Engineer: The target is an MbtH protein from Cupriavidus, and the binder is a 74-residue minibinder.

Target sequence: MQTPTLTVSDQHRTVVLHVFEVQPQQYTWQLVLEEHCGAADCDCIIDAPLRWPTRAQAQAAGWAECNRLLHGPRTTA

Starting design: GPLEKLSKAELERINRIGDEMMASYMRYMARMGPGASPDKVRRLADALRMMAANPSVAAAEEALRVFNRINPPN

A model of the two together, with the target as the first chain:
């Protein structure tokens, strides 16, 4: 019923958000960052450090992190 | 922990609030695109984090109230 995948991108990267149930009432997220870096295999996987009792909470947490990655300050470091 | 147990009704309420917030957020981002205020986007994302950080109906309702103040449903 619930779609586990949300995708958003900009000029620099595509971020795919996966939300899934690990155990009953234990939801988590994973982000896959596909950097537009011009090199192969730039992808990065980020696993959530926490679990949430509802899908909506895990999704909200994952989406907030996705927005931080896409709209936060960029650095060259 | 034992404080994390929520009734079925509470879980459903939190899911409904969360879905409402996500739908509203997606509409705002789609409408504004590059014109979205960075401060507003940050504040909306912070409200999402608030809901995610505290597994309670009260916290979700407060997050939704904050969210609607930033991004009125019209």

How does this design sit on the target?

Analyst: Every structure and outcome here is computed, and none has been tested by experiment. The binder lays two helices against a target helix and the loop leading into it. On the binder's first helix, Asp19 forms a salt bridge with target Arg55, Asn15 hydrogen-bonds to the target backbone, and Met22, Tyr25 and Met26 gather around target Trp63. Its second helix covers target Ala56, Ala60, Ala61 and Ala64. Each variant is compared with the baseline, meaning the best design so far.

Engineer: What's the likely effect of D19E, at the binder's salt bridge with target Arg55?

Analyst: Likely a loss in binding, so Asp19 stays. The variant cannot be placed on the target with confidence. Glutamate keeps the charge but adds a methylene, which may push the carboxylate out of position.

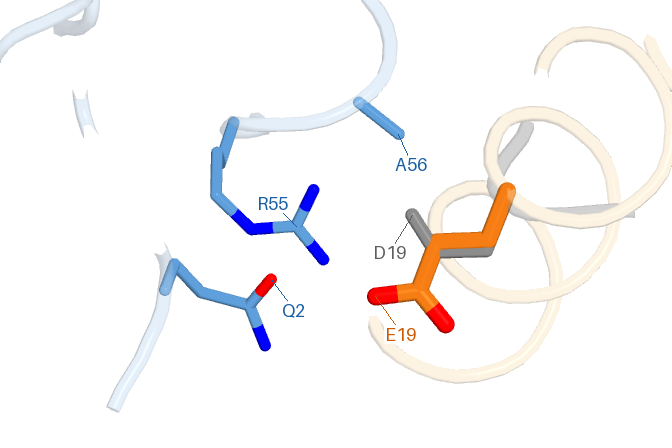
D19E is overlaid on the earlier pose near target Gln2, Arg55 and Ala56, with the old side chain gray, the new one orange and target residues blue. These views use one predicted model apiece and draw its polar contacts as dashes; the text goes by what most predictions agree on, which may be fewer bonds.

Engineer: Binder Met26 rests against target Trp63. Is binding lost with M26D?

Analyst: No, it's predicted to be preserved, and the baseline stands. Aspartate makes no lasting contact with the target, which suggests that the methionine's contact contributes little.

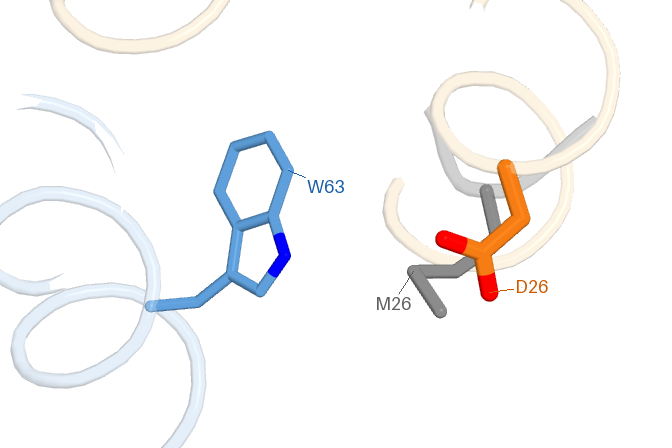
M26D is shown with target Trp63.

Engineer: On the binder's second helix, Val41 grazes target Asn67 and His71, while Met51 lies against target Ala56 and Gln57. So if I introduce V41Q+M51W, does binding go down?

Analyst: Yes, predicted binding drops, and neither replacement is kept. No reliable pose emerges. Tryptophan may be too bulky, or glutamine may suit its site poorly, but their effects can't be separated here.

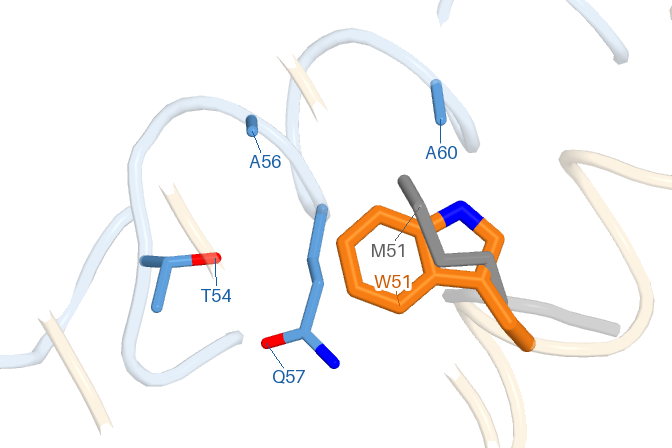
M51W is shown with target Thr54, Ala56, Gln57 and Ala60.

Engineer: Take that same methionine alone. Sort M51F into one of three bins: stronger binder, weaker binder, or no change.

Analyst: Stronger binder, by prediction, and it becomes the baseline. Phenylalanine keeps the contacts with target Ala56 and Gln57 and also reaches Ala60. Alanines leave a low, nonpolar surface on the target helix, which a flat ring probably covers better than a flexible chain.

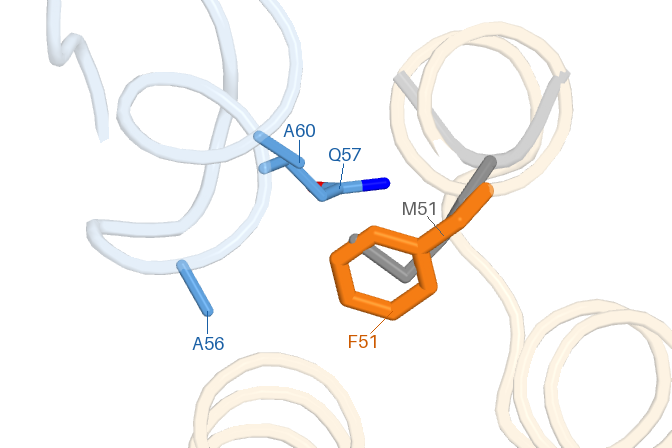
M51F is shown with target Ala56, Gln57 and Ala60.

Engineer: Back at binder Asp19, paired with target Arg55, what's the likely effect of D19Q?

Analyst: Likely a large loss in binding, so the baseline stands. The binder's placement becomes uncertain. Glutamine is longer and neutral, and cannot form a salt bridge. Together with the glutamate result, this suggests that both charge and reach matter.

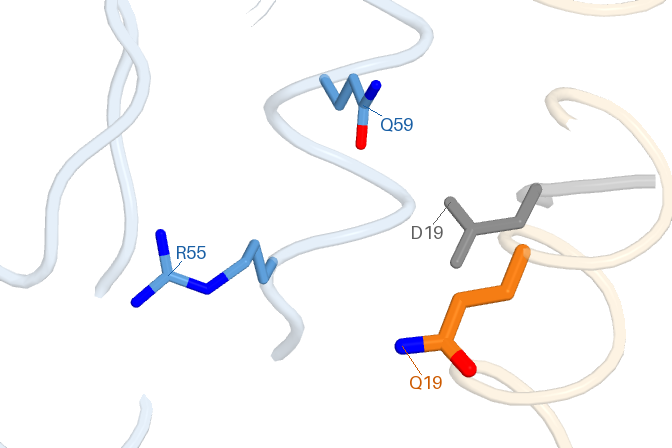
D19Q is shown with target Arg55 and Gln59.

Engineer: Binder Asn15, on the first helix, touches target Thr54 and Ala56 and hydrogen-bonds to the backbone of Arg55 and Ala56. Is binding lost with N15H?

Analyst: Yes, predicted binding declines sharply, and Asn15 stays. There is no trustworthy pose to inspect. Backbone NH groups are exposed where a helix begins, as the target's does here. Asparagine's small amide can accept their hydrogen bonds, and a histidine ring probably can't match that geometry.

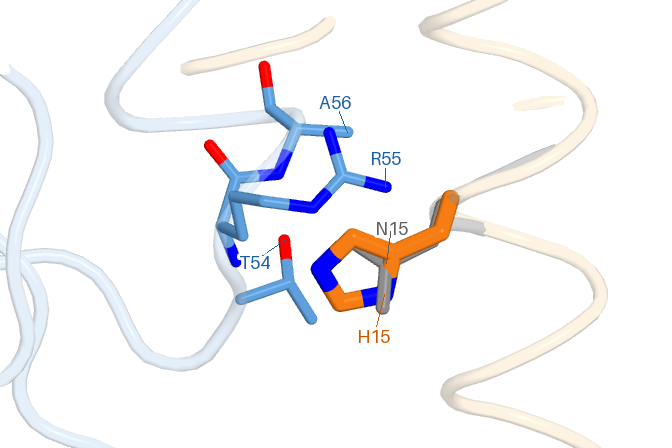
N15H is overlaid on the earlier pose beside target Thr54, Arg55 and Ala56.

Engineer: Leu11, early in the binder's first helix, touches target Thr54. If I introduce L11R, does binding go down?

Analyst: No, it's predicted to go up, and Arg11 joins the baseline. It still touches target Thr54, and it lies along target Gln25 and hydrogen-bonds to it. Arginine plausibly suits these polar loop residues because its stem supplies packing while its tip donates hydrogen bonds.

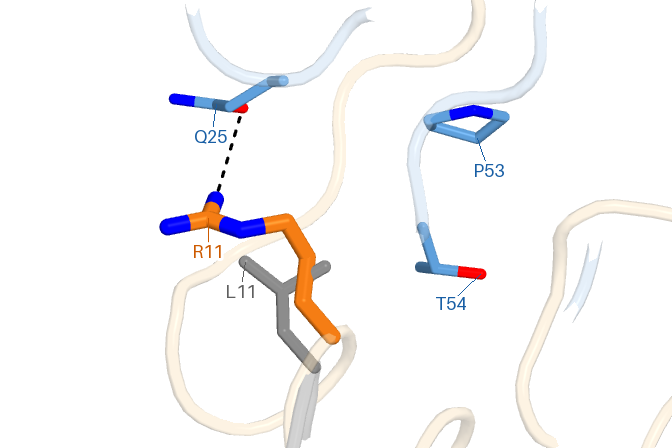
L11R is shown with target Gln25, Pro53 and Thr54.

Engineer: Binder Asn54, in the loop after the second helix, only brushes target Gln57. Which bin does N54A fall in: stronger, weaker, or no change?

Analyst: A stronger binder in the predictions, so it's carried forward. Binder Ala54 and Phe51 both gain backbone hydrogen bonds with target Gln57, although binder Ala52 loses its packing against that residue. The smaller side chain may let the loop settle around the glutamine.

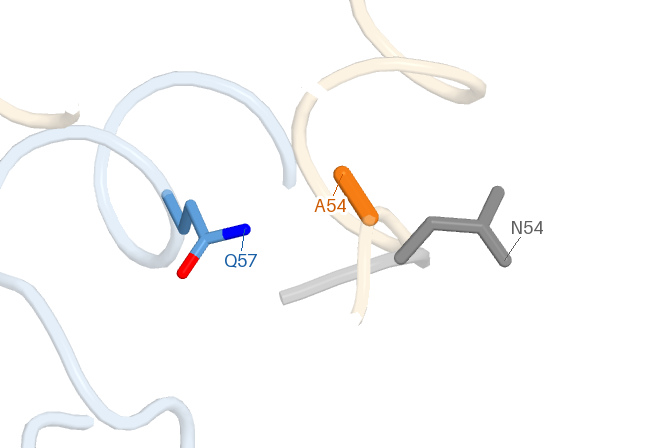
N54A is shown with target Gln57.

Engineer: Glu4, in the binder's opening loop, has no stable target contact, and Tyr25 on its first helix leans on target Trp63. What's the likely effect of E4P+Y25F?

Analyst: Likely a gain in binding, and both enter the baseline. Pro4 meets target Pro53, and Phe25 touches target Trp63 and Asn67. Binder Leu3 also gains contacts with target Gln26, Arg51 and Trp52. Proline may stiffen the loop in a useful shape, and phenylalanine may fit more easily without a hydroxyl, but neither can be credited alone.

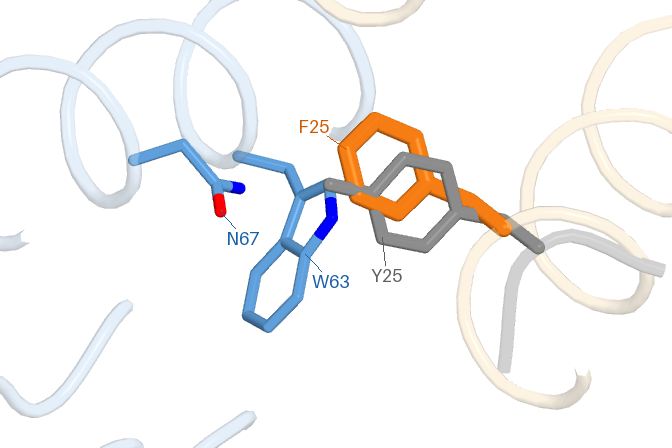
Y25F is shown with target Trp63 and Asn67.

Engineer: Binder Ile14, on the first helix, contacts target Thr54 and Gln57. Binder Ala52, on the second, touches target Ala61 and makes backbone hydrogen bonds with Trp52 and Gln57. Is binding lost with I14Y+A52H?

Analyst: Yes, modelled binding declines steeply, and the pair is dropped. Tyr14 keeps the same partners. His52 touches target Gln57, Ala60 and Ala61 and retains the bond to Trp52, but loses the one to Gln57. Farther away, binder Met22, Val41 and Ala45 lose contact with target Gln59, Asn67 and Ala64, respectively. Added bulk may tilt the binder, though either ring could be responsible.

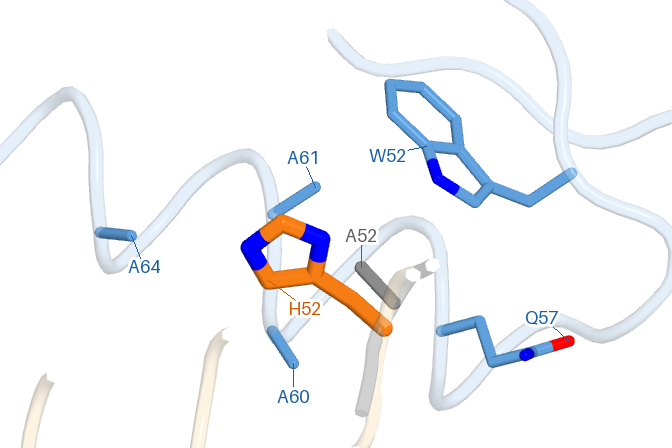
A52H is shown with target Trp52, Gln57, Ala60, Ala61 and Ala64.

Engineer: Ala45, on the binder's second helix, sits against target Ala64. So if I introduce A45L, does binding go down?

Analyst: No, it's expected to hold steady, and the baseline keeps alanine. Leucine touches target Asn67 instead. Binder Val41 and Leu48 lose contact with target Asn67 and Trp63, respectively, and binder Arg49 loses its hydrogen bond to the target Ala64 backbone. The contacts don't explain why this costs so little.

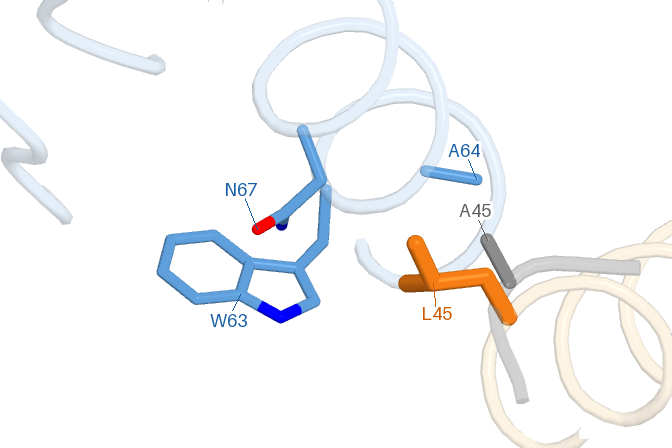
A45L is shown with target Trp63, Ala64 and Asn67.

Engineer: Binder Met22, on the first helix, touches target Gln59 and Trp63, and binder Ala52 still has its backbone bonds and its contact with target Ala61. Sort M22V+A52L: stronger, weaker, or no change.

Analyst: No change predicted, so neither is kept. Val22 touches target Ala60 and Trp63. Leu52 lies against target Gln57, Ala60 and Ala61 without the backbone bonds, and binder Val41, Ala45 and Leu48 lose some packing. New nonpolar contact may offset those losses. Evidently a larger residue at position 52 can be tolerated, at least alongside Val22.

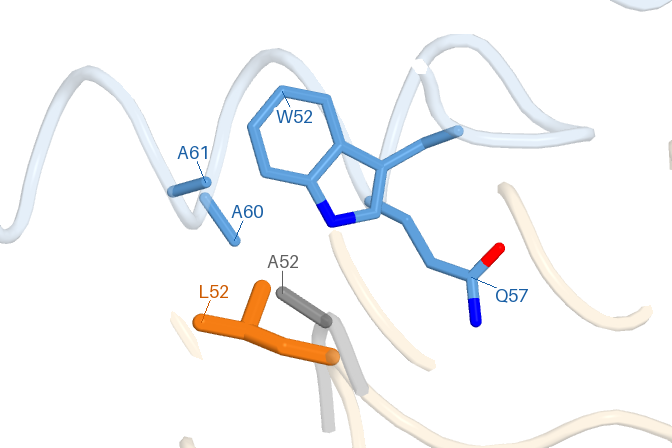
A52L is shown with target Trp52, Gln57, Ala60 and Ala61.

Engineer: Leu3, in the binder's opening loop, nestles among target Gln26, Arg51, Trp52 and Pro53. What's the likely effect of L3F?

Analyst: Likely no real change, and Leu3 stays. Phenylalanine finds no consistent contact, and binder Pro4 comes away from target Pro53. These loop contacts may therefore be dispensable, which cautions against crediting them for the predicted gain from E4P+Y25F.

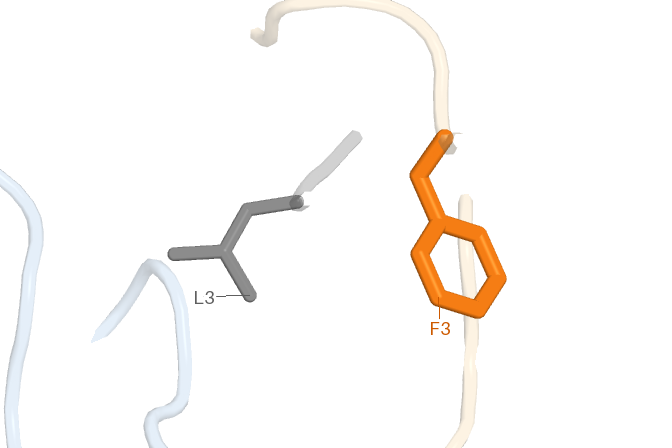
L3F is shown with the old binder overlaid on the new pose and no target residue near enough to draw.

Engineer: Binder Met26 now touches target Leu6 as well as Trp63. Is binding lost with M26Q?

Analyst: No, it's preserved in the prediction, and the baseline is unchanged. Glutamine only skims those residues. As with aspartate, a polar side chain costs little, so this position is probably peripheral.

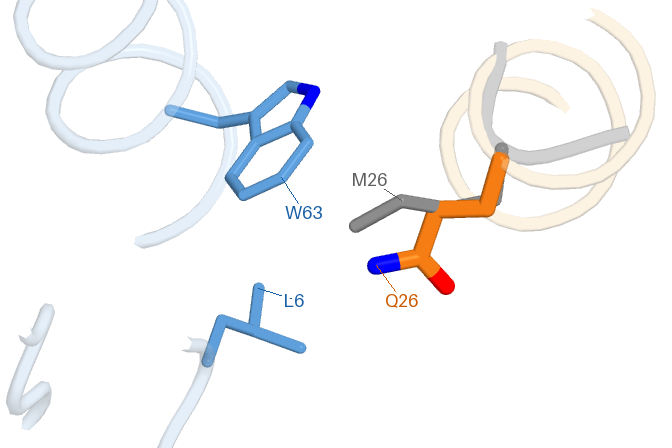
M26Q is shown with target Leu6 and Trp63.

Engineer: Binder Ile14 rests on target Thr54 and Gln57. If I introduce I14V, does binding go down?

Analyst: No, computed binding holds steady, and Ile14 remains. Valine reaches the same target residues, so a smaller branched side chain seems sufficient.

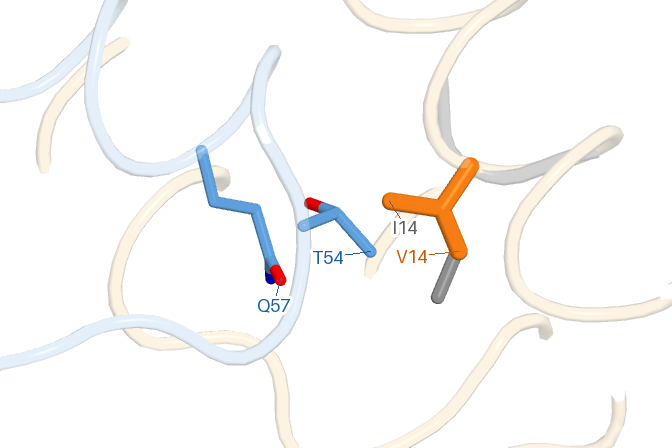
I14V is shown with target Thr54 and Gln57.

Engineer: Leu48, on the binder's second helix, contacts target Ala60 and Trp63. Does L48F sort as stronger, weaker, or no change?

Analyst: No change is predicted, so the baseline keeps leucine. Phenylalanine has the same partners, and binder Met22 picks up target Leu6. There appears to be room for a ring, but leucine may already cover the useful surface.

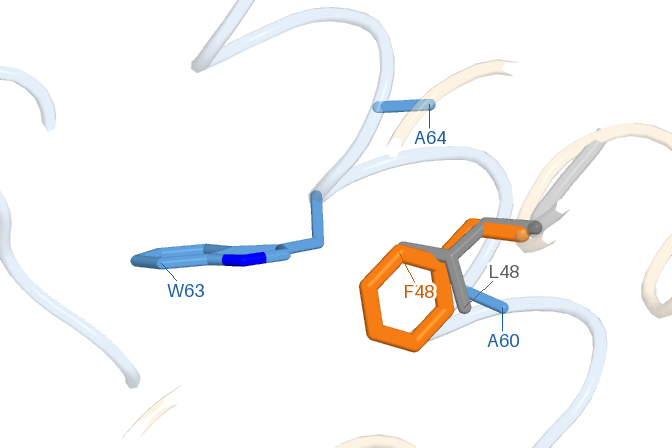
L48F is shown with target Ala60, Trp63 and Ala64.

Engineer: Which design is best overall?

Analyst: The one carrying E4P+L11R+Y25F+M51F+N54A. It is predicted to bind far better than the start, and its interface is modelled with confidence.

Final design: GPLPKLSKAERERINRIGDEMMASFMRYMARMGPGASPDKVRRLADALRMFAAAPSVAAAEEALRVFNRINPPN

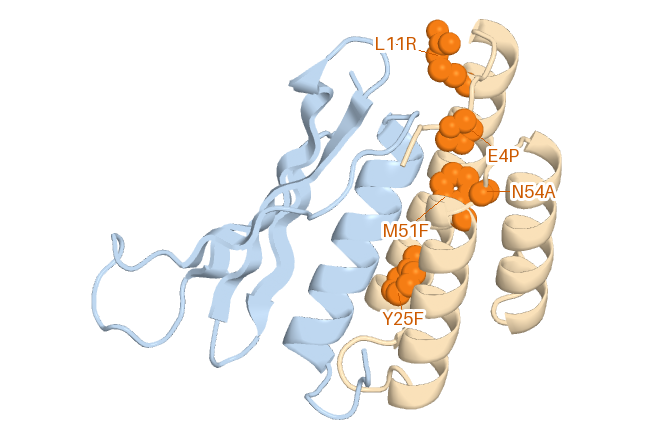
The final complex is shown with the target pale blue, the binder pale orange and the side chains that differ from the start as orange spheres.

Engineer: What does this target want from a binder?

Analyst: The predictions favor precise polar partners where the target helix begins: a short acid at binder position 19 for target Arg55, and a small amide at 15 for the target backbone. They also favor phenylalanine at binder position 51 over target Ala56 and Ala60, arginine at 11 beside target Gln25, and alanine at 54, where the backbone meets target Gln57. Binder Pro4 and Phe25 are favored as a pair.

Nonpolar side chains at binder positions 14, 22, 45 and 48 fill out the interface with some latitude in size, and positions 3 and 26 appear forgiving. The predictions argue against lengthening binder Asp19, especially with loss of its charge, and against histidine at 15. They also disfavor V41Q+M51W and, more strongly, I14Y+A52H, without singling out either member of those pairs.